A lone phenylalanine, set in a loop beside a proline, stands out on one patch of the plasmid replication, integration and excision activator from Actinomycetota. This protein is the target, and the binder is a 119-residue nanobody.

Target sequence: MAIPRRIPIAFADAFPNGAYVLGVEQSNDFEKSRPGSPPVQERDRDSNLPMWVVRIMDADPTARTAELKVKIAAETAPVMPDPIPGTPFRPVELVDVLVIPWVDSNGSRPKQMFALRASGLRPAPPAAGRRNSGAAA

Starting nanobody: EVQLQESGGGLVQAGGSLRLSCAASGRTFGVNADGWFRQAPGKEREFVAEIFRSSGTTYYADSVKGRFTISRDNAKNTVYLQMNSLKPEDTAVYYCAAAGLGRPFTYYWGQGTQVTVSS

Modelled complex:
């Protein structure tokens, strides 16, 4: 039996409350970047495509780590879905989600860490936004 | 249910400042974000600013970026909007909002407070 180094997980299982995209930026290669120079964008080892960091918000209000970073290999920056009309919130689904375990050995003892990858972004199914008045009237 | 009460609106000269407050009461379970919206006469309600409760991350409409600052006092369950360098174009009724981003997506609205910026 061989457990893969990149572990697929269904989006609905990882984010049962849904997710929202907050931003997209290039993923910089810290090892090759120098102070005072433009950052060097990271490239995927397998595809040699540019790497992007997508910031997302887990919609679960009880999540201990609600804001997450997901890496995507793509020729151009992933396009964020449109926001819910009249709001800044952009519902999103991640395509082909992978969990990547790794060990951070830089502290006083090793820590088990997890990174997220996806192959792309897509619009979430239509969210039924519901308006409620919180004010007495 | 969440109940929201705005305060701090009023009349101010162009170039001046105001600080809006929004006190929340009742159940806030399921709310992930707070925000401010505004509606000028004859226009649709537009987004101004938001803050996520868990991370403190903020977002602003382009028309107010650099002039307005949203903040939250968790202990008082109160959201603030500091408005600097006010322009007549900022004249509107300002609404605070609280959002539950899960399923279902839910908004709670305050009754609004008038801000008038004279030239």
């Amino acid at each position: 039996m061989a457990i893969p180094r990149r572990i697929p997980i269904a989006f609905a299982d990882a984010f049962p409350n849904g997710a929202y995209v907050l931003g997209v930026e290039q993923s910089n290669d810290f090892e090759k970047s120098r102070p005072g120079s433009p950052p060097v964008q990271e490239r995927d080892r397998d595809s040699n495509l540019p790497m992007w960091v997508v910031r997302i918000m887990d919609a679960d209000p009880t999540a201990r780590t609600a804001e997450l970073k997901v890496k995507i290999a793509a020729e151009t920056a992933p396009v964020m879905p449109d926001p819910i009309p009249g709001t800044p919130f952009r519902p999103v689904e991640l395509v082909d989600v992978l969990v990547i375990p790794w060990v951070d050995s830089n502290g006083s003892r090793p820590k088990q860490m997890f990174a997220l990858r996806a192959s792309g972004l897509r619009p979430a199914p239509p969210a039924a936004g519901r308006r409620n008045s919180g004010a007495a009237a | 249910e969440v109940q929201l009460q705005e305060s701090g609106g009023g009349l101010v000269q162009a170039g001046g400042s105001l600080r809006l407050s929004c006190a929340a009461s009742g159940r806030t379970f399921g709310v992930n974000a707070d925000g401010w919206f505004r509606q000028a006469p004859g226009k649709e309600r537009e987004f101004v600013a938001e803050i996520f409760r868990s991370s403190g991350t903020t977002y602003y409409a382009d028309s107010v970026k650099g002039r307005f600052t949203i903040s939250r006092d968790n202990a008082k369950n109160t959201v603030y909007l500091q408005m600097n360098s006010l322009k007549p174009e900022d004249t509107a009724v300002y609404y605070c909002a609280a959002a539950g981003l899960g399923r279902p997506f839910t908004y709670y609205w305050g009754q609004g407070t008038q801000v008038t910026v004279s030239s």

All structures and binding changes here are computed predictions, not observations. Numbering runs sequentially along each chain, without an antibody scheme. Each round swaps nanobody residues in the baseline, the best design so far.

## Round 1

The starting nanobody has no reliable placement on the target, so its contacts are unknown. How do serine 54 to arginine in CDR2 and threonine 106 to isoleucine in CDR3 affect binding?

Predicted binding strength increases, and both swaps enter the baseline. Arg54 hydrogen-bonds to the backbone of target Pro61, Ala63 and Arg64 and rests against Ala66, while Ile106 only grazes target Arg130 and Asn132. Arginine's branched tip suits exposed backbone carbonyls, though neither swap is tested alone.

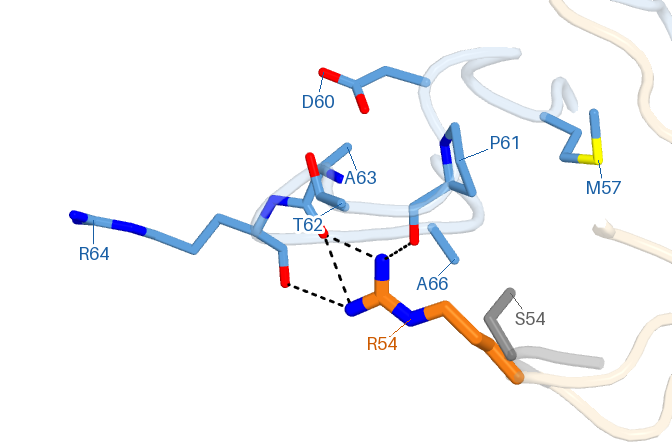
Serine 54 to arginine near target Pro61, Ala63 and Arg64, with the old side chain gray, the new orange and the target's residues blue. The close-ups each come from a single predicted structure, whose polar contacts are dashed; only those that persist from model to model count as bonds in the text.

## Round 2

Arg54 holds that target loop, and Ser55 hydrogen-bonds to target Glu67. Does a variant with arginine 54 to histidine and serine 55 to tyrosine outperform the baseline?

No, it is predicted to underperform badly, with no dependable placement. Histidine may lack the reach, or tyrosine may be too bulky.

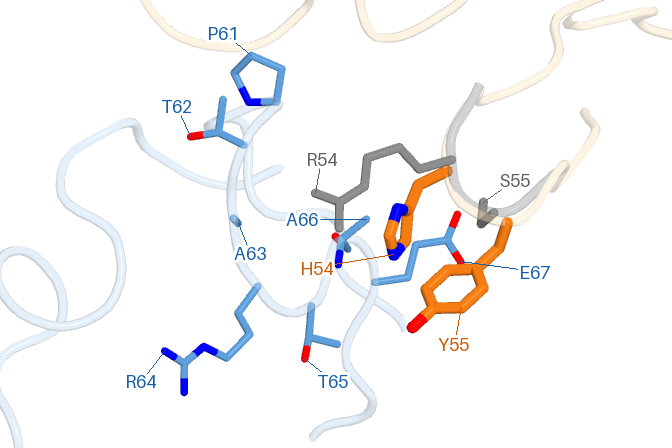
Arginine 54 to histidine and serine 55 to tyrosine, overlaid on the baseline pose by target Pro61 through Glu67.

## Round 3

Gly30 in CDR1 brushes target Pro61, while Tyr59 in CDR2 leans on target Leu22 and hydrogen-bonds to its backbone. Do glycine 30 to tyrosine and tyrosine 59 to tryptophan make a weaker binder?

Yes, a much weaker one by prediction, and no convincing complex emerges. Added bulk or the lost Tyr59 hydroxyl could be responsible.

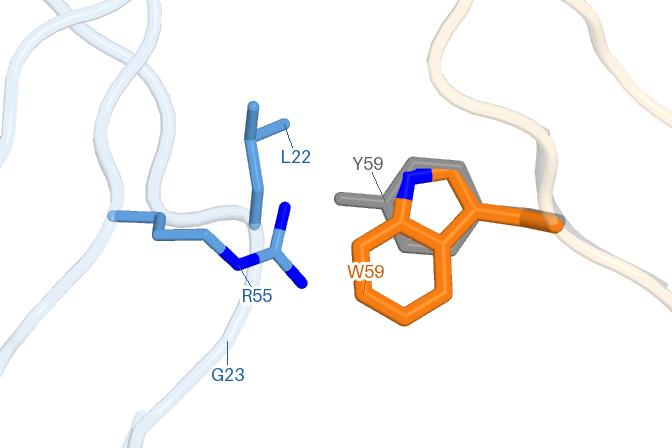
Tyrosine 59 to tryptophan, overlaid on the baseline pose by target Leu22.

## Round 4

Tyr59 contacts target Leu22, and Gly102 in CDR3 skims target Ala59. Is tyrosine 59 to lysine with glycine 102 to phenylalanine better, worse or a tie?

Far worse in the model, with the docking unresolved. Lysine gives up ring packing, and phenylalanine may not fit where glycine does.

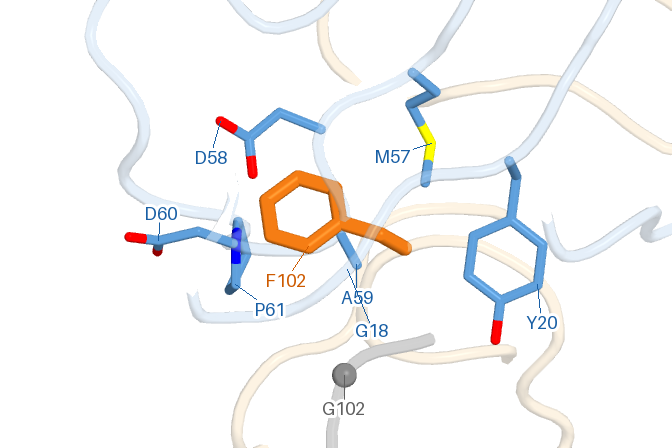
Glycine 102 to phenylalanine, overlaid on the baseline pose by target Tyr20 and Ala59.

## Round 5

Ser55 lies against target Glu67 and hydrogen-bonds to it. Is the serine 55 to lysine variant predicted to bind more strongly?

No, it appears to bind far more weakly and has no clear placement. Although lysine complements glutamate in charge, its long side chain probably lacks room here.

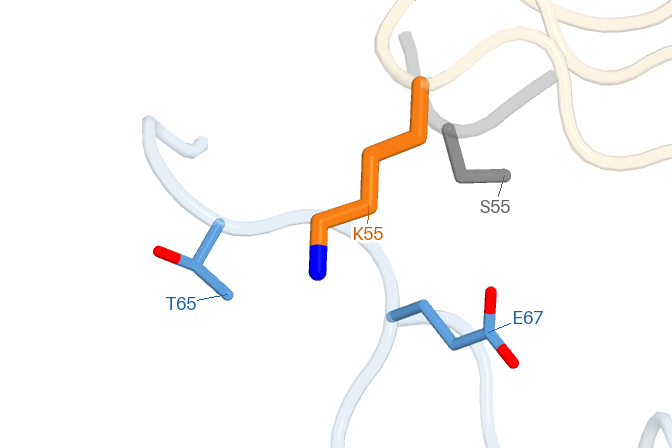
Serine 55 to lysine near target Thr65 and Glu67.

## Round 6

Gly30 just reaches target Pro61, in the loop whose backbone Arg54 binds. What is the impact of glycine 30 to isoleucine with arginine 54 to asparagine?

Computed binding strength decreases sharply, leaving the pose uncertain. Asparagine can donate hydrogen bonds but is probably too short to replace arginine, though the paired swap clouds the cause.

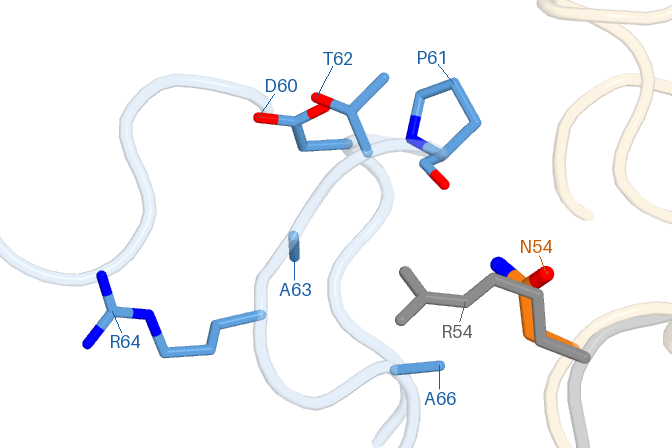
Arginine 54 to asparagine, overlaid on the baseline pose by target Pro61, Ala63 and Arg64.

## Round 7

Phe52 in CDR2 nestles against target Leu22, Met57 and Phe89, and Gly102 grazes target Ala59. Does phenylalanine 52 to tryptophan with glycine 102 to leucine outperform the baseline?

No, it is expected to fall far short, with no trustworthy pose. Both swaps add volume, so crowding is plausible.

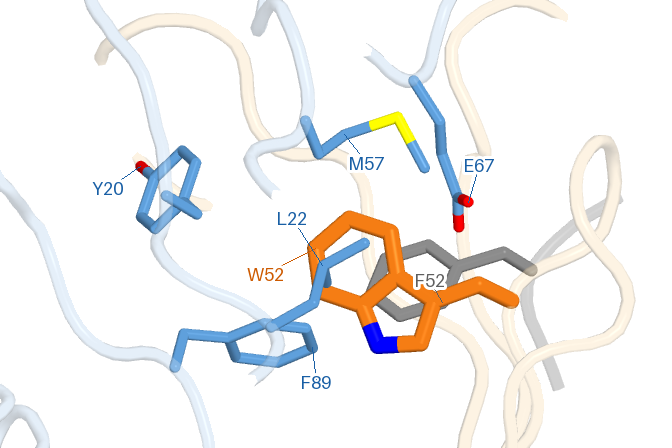
Phenylalanine 52 to tryptophan near target Leu22, Met57 and Phe89.

## Round 8

Tyr59 bonds to the backbone of target Leu22, and Gly102 lightly touches target Ala59. Do tyrosine 59 to serine and glycine 102 to tyrosine weaken binding?

Yes, modelled binding is much weaker, and the placement is unclear. Serine keeps a hydroxyl without tyrosine's reach, and position 102 may need glycine's small size or flexibility.

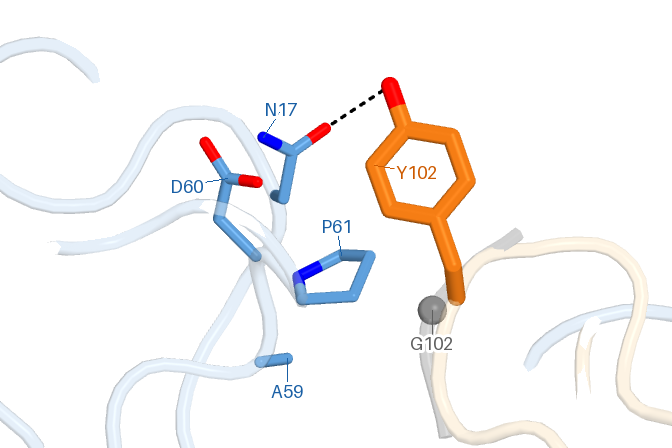
Glycine 102 to tyrosine near target Asn17 and Ala59.

## Round 9

Leu101 in CDR3 sits against target Tyr20, Met57 and Phe89, its backbone hydrogen-bonding to Tyr20, while Tyr59 meets target Leu22. Is tyrosine 59 to histidine with leucine 101 to phenylalanine better, worse or a tie?

Worse by a wide predicted margin, with no settled complex. A rigid ring may fit leucine's space poorly, or histidine may miss the bond to target Leu22.

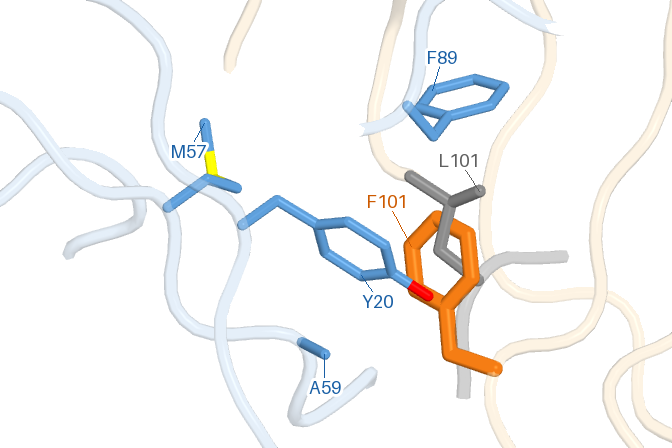
Leucine 101 to phenylalanine near target Tyr20, Met57 and Phe89.

## Round 10

Phe52 touches the hydrophobic patch formed by target Leu22, Met57 and Phe89. Is the phenylalanine 52 to leucine variant predicted to bind more strongly?

Yes, it appears to bind far more strongly, and it becomes the baseline. Leu52 still meets target Leu22 and Met57. It no longer contacts target Phe89, nor do binder Ala99 and Phe105, and Tyr59 loses its hydrogen bond. These losses do not explain the gain, but a smaller hydrophobic side chain may let the surfaces settle together more easily.

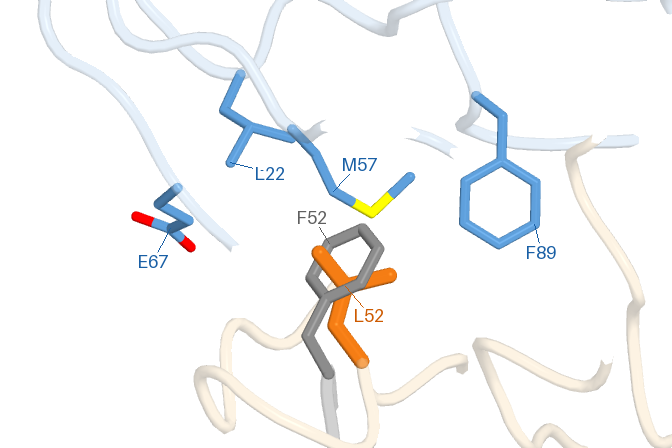
Phenylalanine 52 to leucine near target Leu22, Met57 and Phe89.

## Round 11

Val31 in CDR1 brushes target Pro61, and Leu52 rests on target Leu22 and Met57. What do valine 31 to phenylalanine and leucine 52 to aspartate do to binding?

Predicted strength drops steeply, and the pose becomes unreliable. Burying a charge against hydrophobic residues is a likely cost, though Phe31 may contribute.

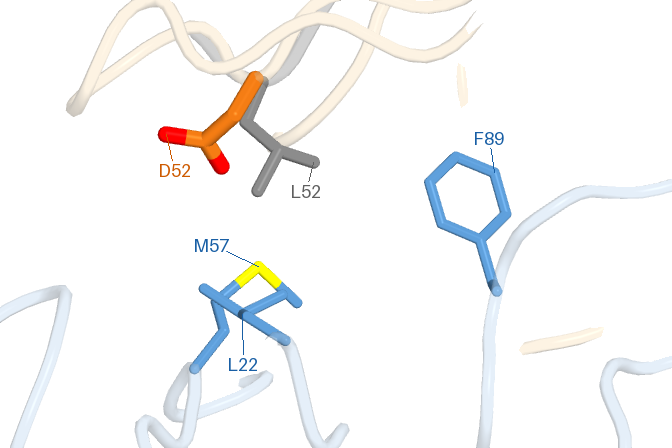
Leucine 52 to aspartate, overlaid on the baseline pose by target Leu22 and Met57.

## Round 12

In CDR3, Phe105 lies against target Ile84 and Arg130, and Tyr108 skims target Ser133. Does phenylalanine 105 to asparagine with tyrosine 108 to glutamine outperform the baseline?

No, it underperforms heavily in the model, without a clear docking. Smaller polar groups probably cannot replace the rings' packing.

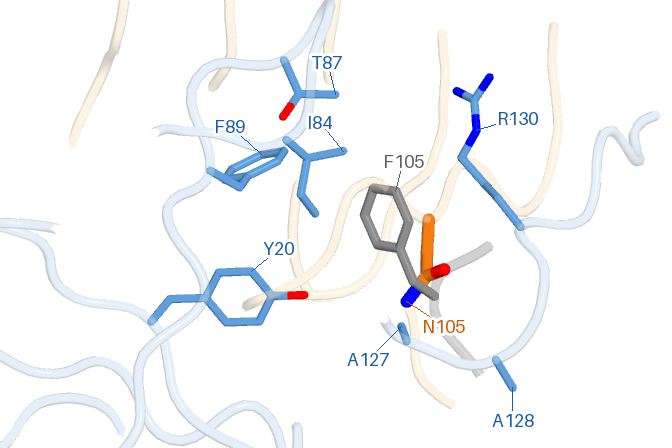
Phenylalanine 105 to asparagine, overlaid on the baseline pose by target Ile84 and Arg130.

## Round 13

Arg54 binds the target backbone around Ala63, while Phe105 contacts target Ile84 and Arg130. Do arginine 54 to serine and phenylalanine 105 to valine make a weaker binder?

Yes, predicted binding is far weaker, with no credible placement. Either shortened side chain may fail to reach its partners.

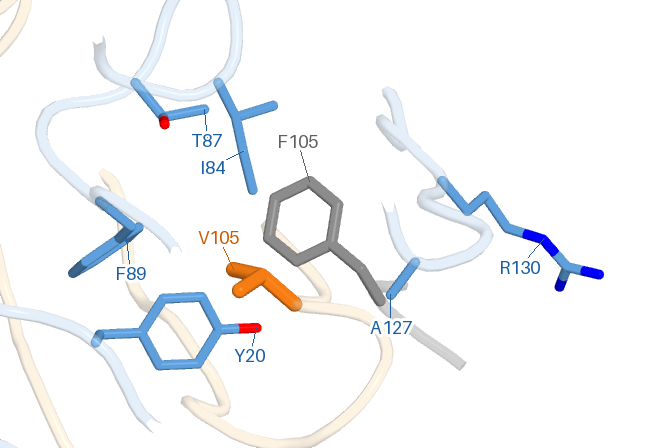
Phenylalanine 105 to valine near target Ile84, Phe89 and Arg130.

## Round 14

Glu50 in CDR2 leans on target Pro88 and Phe89, and Leu101 on target Tyr20, Met57 and Phe89. Is glutamate 50 to leucine with leucine 101 to phenylalanine better, worse or a tie?

Much worse as computed, with the complex poorly defined. Phe101 also appears in round 9, which suggests a tight space without isolating the cause.

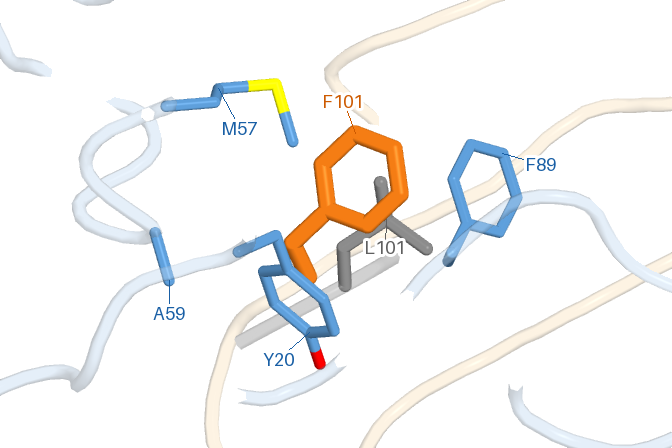
Leucine 101 to phenylalanine among target Tyr20, Met57, Ala59 and Phe89.

## Round 15

Arg54 bonds to the backbone of target Pro61, Ala63 and Arg64, and Tyr107 in CDR3 rests on target Thr87. Is a variant with arginine 54 to lysine and tyrosine 107 to tryptophan predicted to bind more strongly?

No, it appears to bind far more weakly. Lys54 still touches target Ala66 but hydrogen-bonds only to Ala63, and Trp107 meets target Thr87 and Phe89. Elsewhere some packing is gained, while Glu50 and Tyr59 leave target Pro88 and Arg103 leaves target Asn17. Positive charge alone seems no substitute for arginine's spread of donors, though tryptophan may also shift the fit.

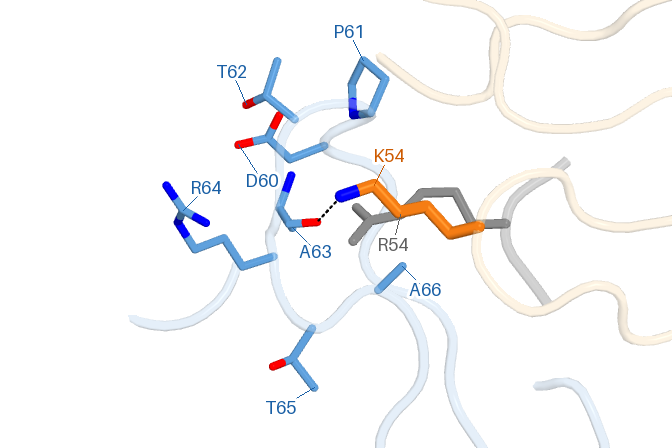
Arginine 54 to lysine near target Pro61, Ala63 and Arg64.

## Round 16

Gly30 grazes target Pro61, and Ser55 hydrogen-bonds to target Glu67. How do glycine 30 to isoleucine and serine 55 to valine affect binding?

Predicted binding strength increases, and both swaps join the baseline. Val55 gives up the hydrogen bond but fits against target Met57, Ala66 and Glu67. Ile30 only brushes target Pro61, which binder Asn32 now also contacts. Compact valine plausibly extends the hydrophobic contact, though Ile30 could help by repositioning CDR1.

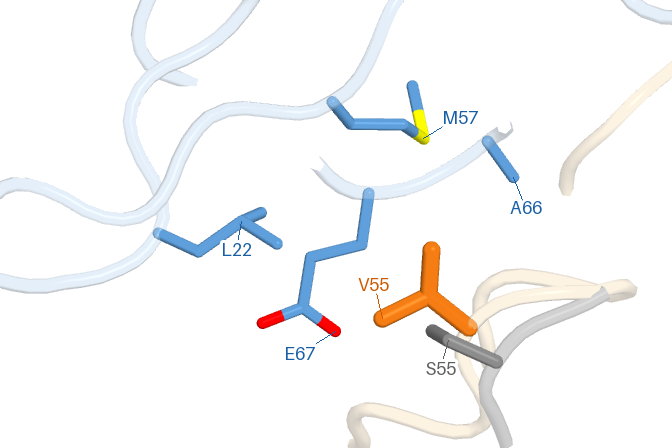
Serine 55 to valine near target Met57, Ala66 and Glu67.

## Round 17

In CDR1, Phe29 skims target Pro61 and Thr62, and Ile30 just reaches the same proline. Does phenylalanine 29 to glycine with isoleucine 30 to valine outperform the baseline?

No, they are predicted to perform alike, so the baseline stays. Both new residues lightly touch target Pro61, and Tyr59 loses contact with target Phe89. The side chains at 29 and 30 probably contribute little directly.

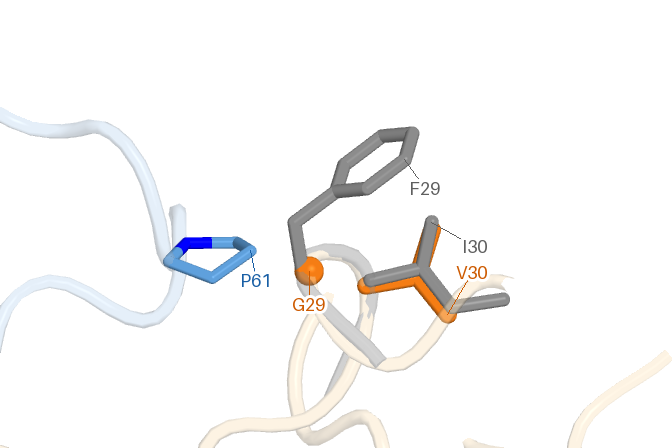
Phenylalanine 29 to glycine and isoleucine 30 to valine near target Pro61.

## What the predictions favor

The best design comes from round 16 and is predicted to bind far better than the start, with a confidently modelled interface. It carries glycine 30 to isoleucine, phenylalanine 52 to leucine, serine 54 to arginine, serine 55 to valine and threonine 106 to isoleucine.

Final nanobody: EVQLQESGGGLVQAGGSLRLSCAASGRTFIVNADGWFRQAPGKEREFVAEILRRVGTTYYADSVKGRFTISRDNAKNTVYLQMNSLKPEDTAVYYCAAAGLGRPFIYYWGQGTQVTVSS

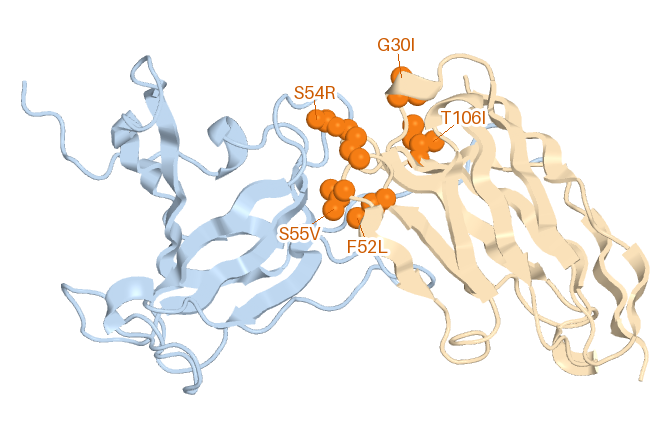
The final complex, with the target pale blue, the binder pale orange and side chains that differ from the start as orange spheres.

The predictions favor a binder that covers target Phe89 and Met57 while hydrogen-bonding to the target backbone from Pro61 to Arg64. In CDR2, that means arginine at 54, a moderately sized hydrophobic residue such as leucine at 52, and a compact one such as valine at 55. Only the gain from Leu52 is isolated by a single swap.

Around these, Glu50 and Tyr59 cover target Pro88 and Phe89, Leu101 fits against target Tyr20, Met57 and Phe89, and the Phe105 ring meets target Ile84 and Phe89. Binder positions 29 and 30 look more forgiving.

The predictions disfavor lysine at 55. Less certainly, since the swaps come in pairs, they also disfavor replacing Arg54 or Tyr59, putting bulk or negative charge at 52, enlarging 101 or 102, and shrinking 105.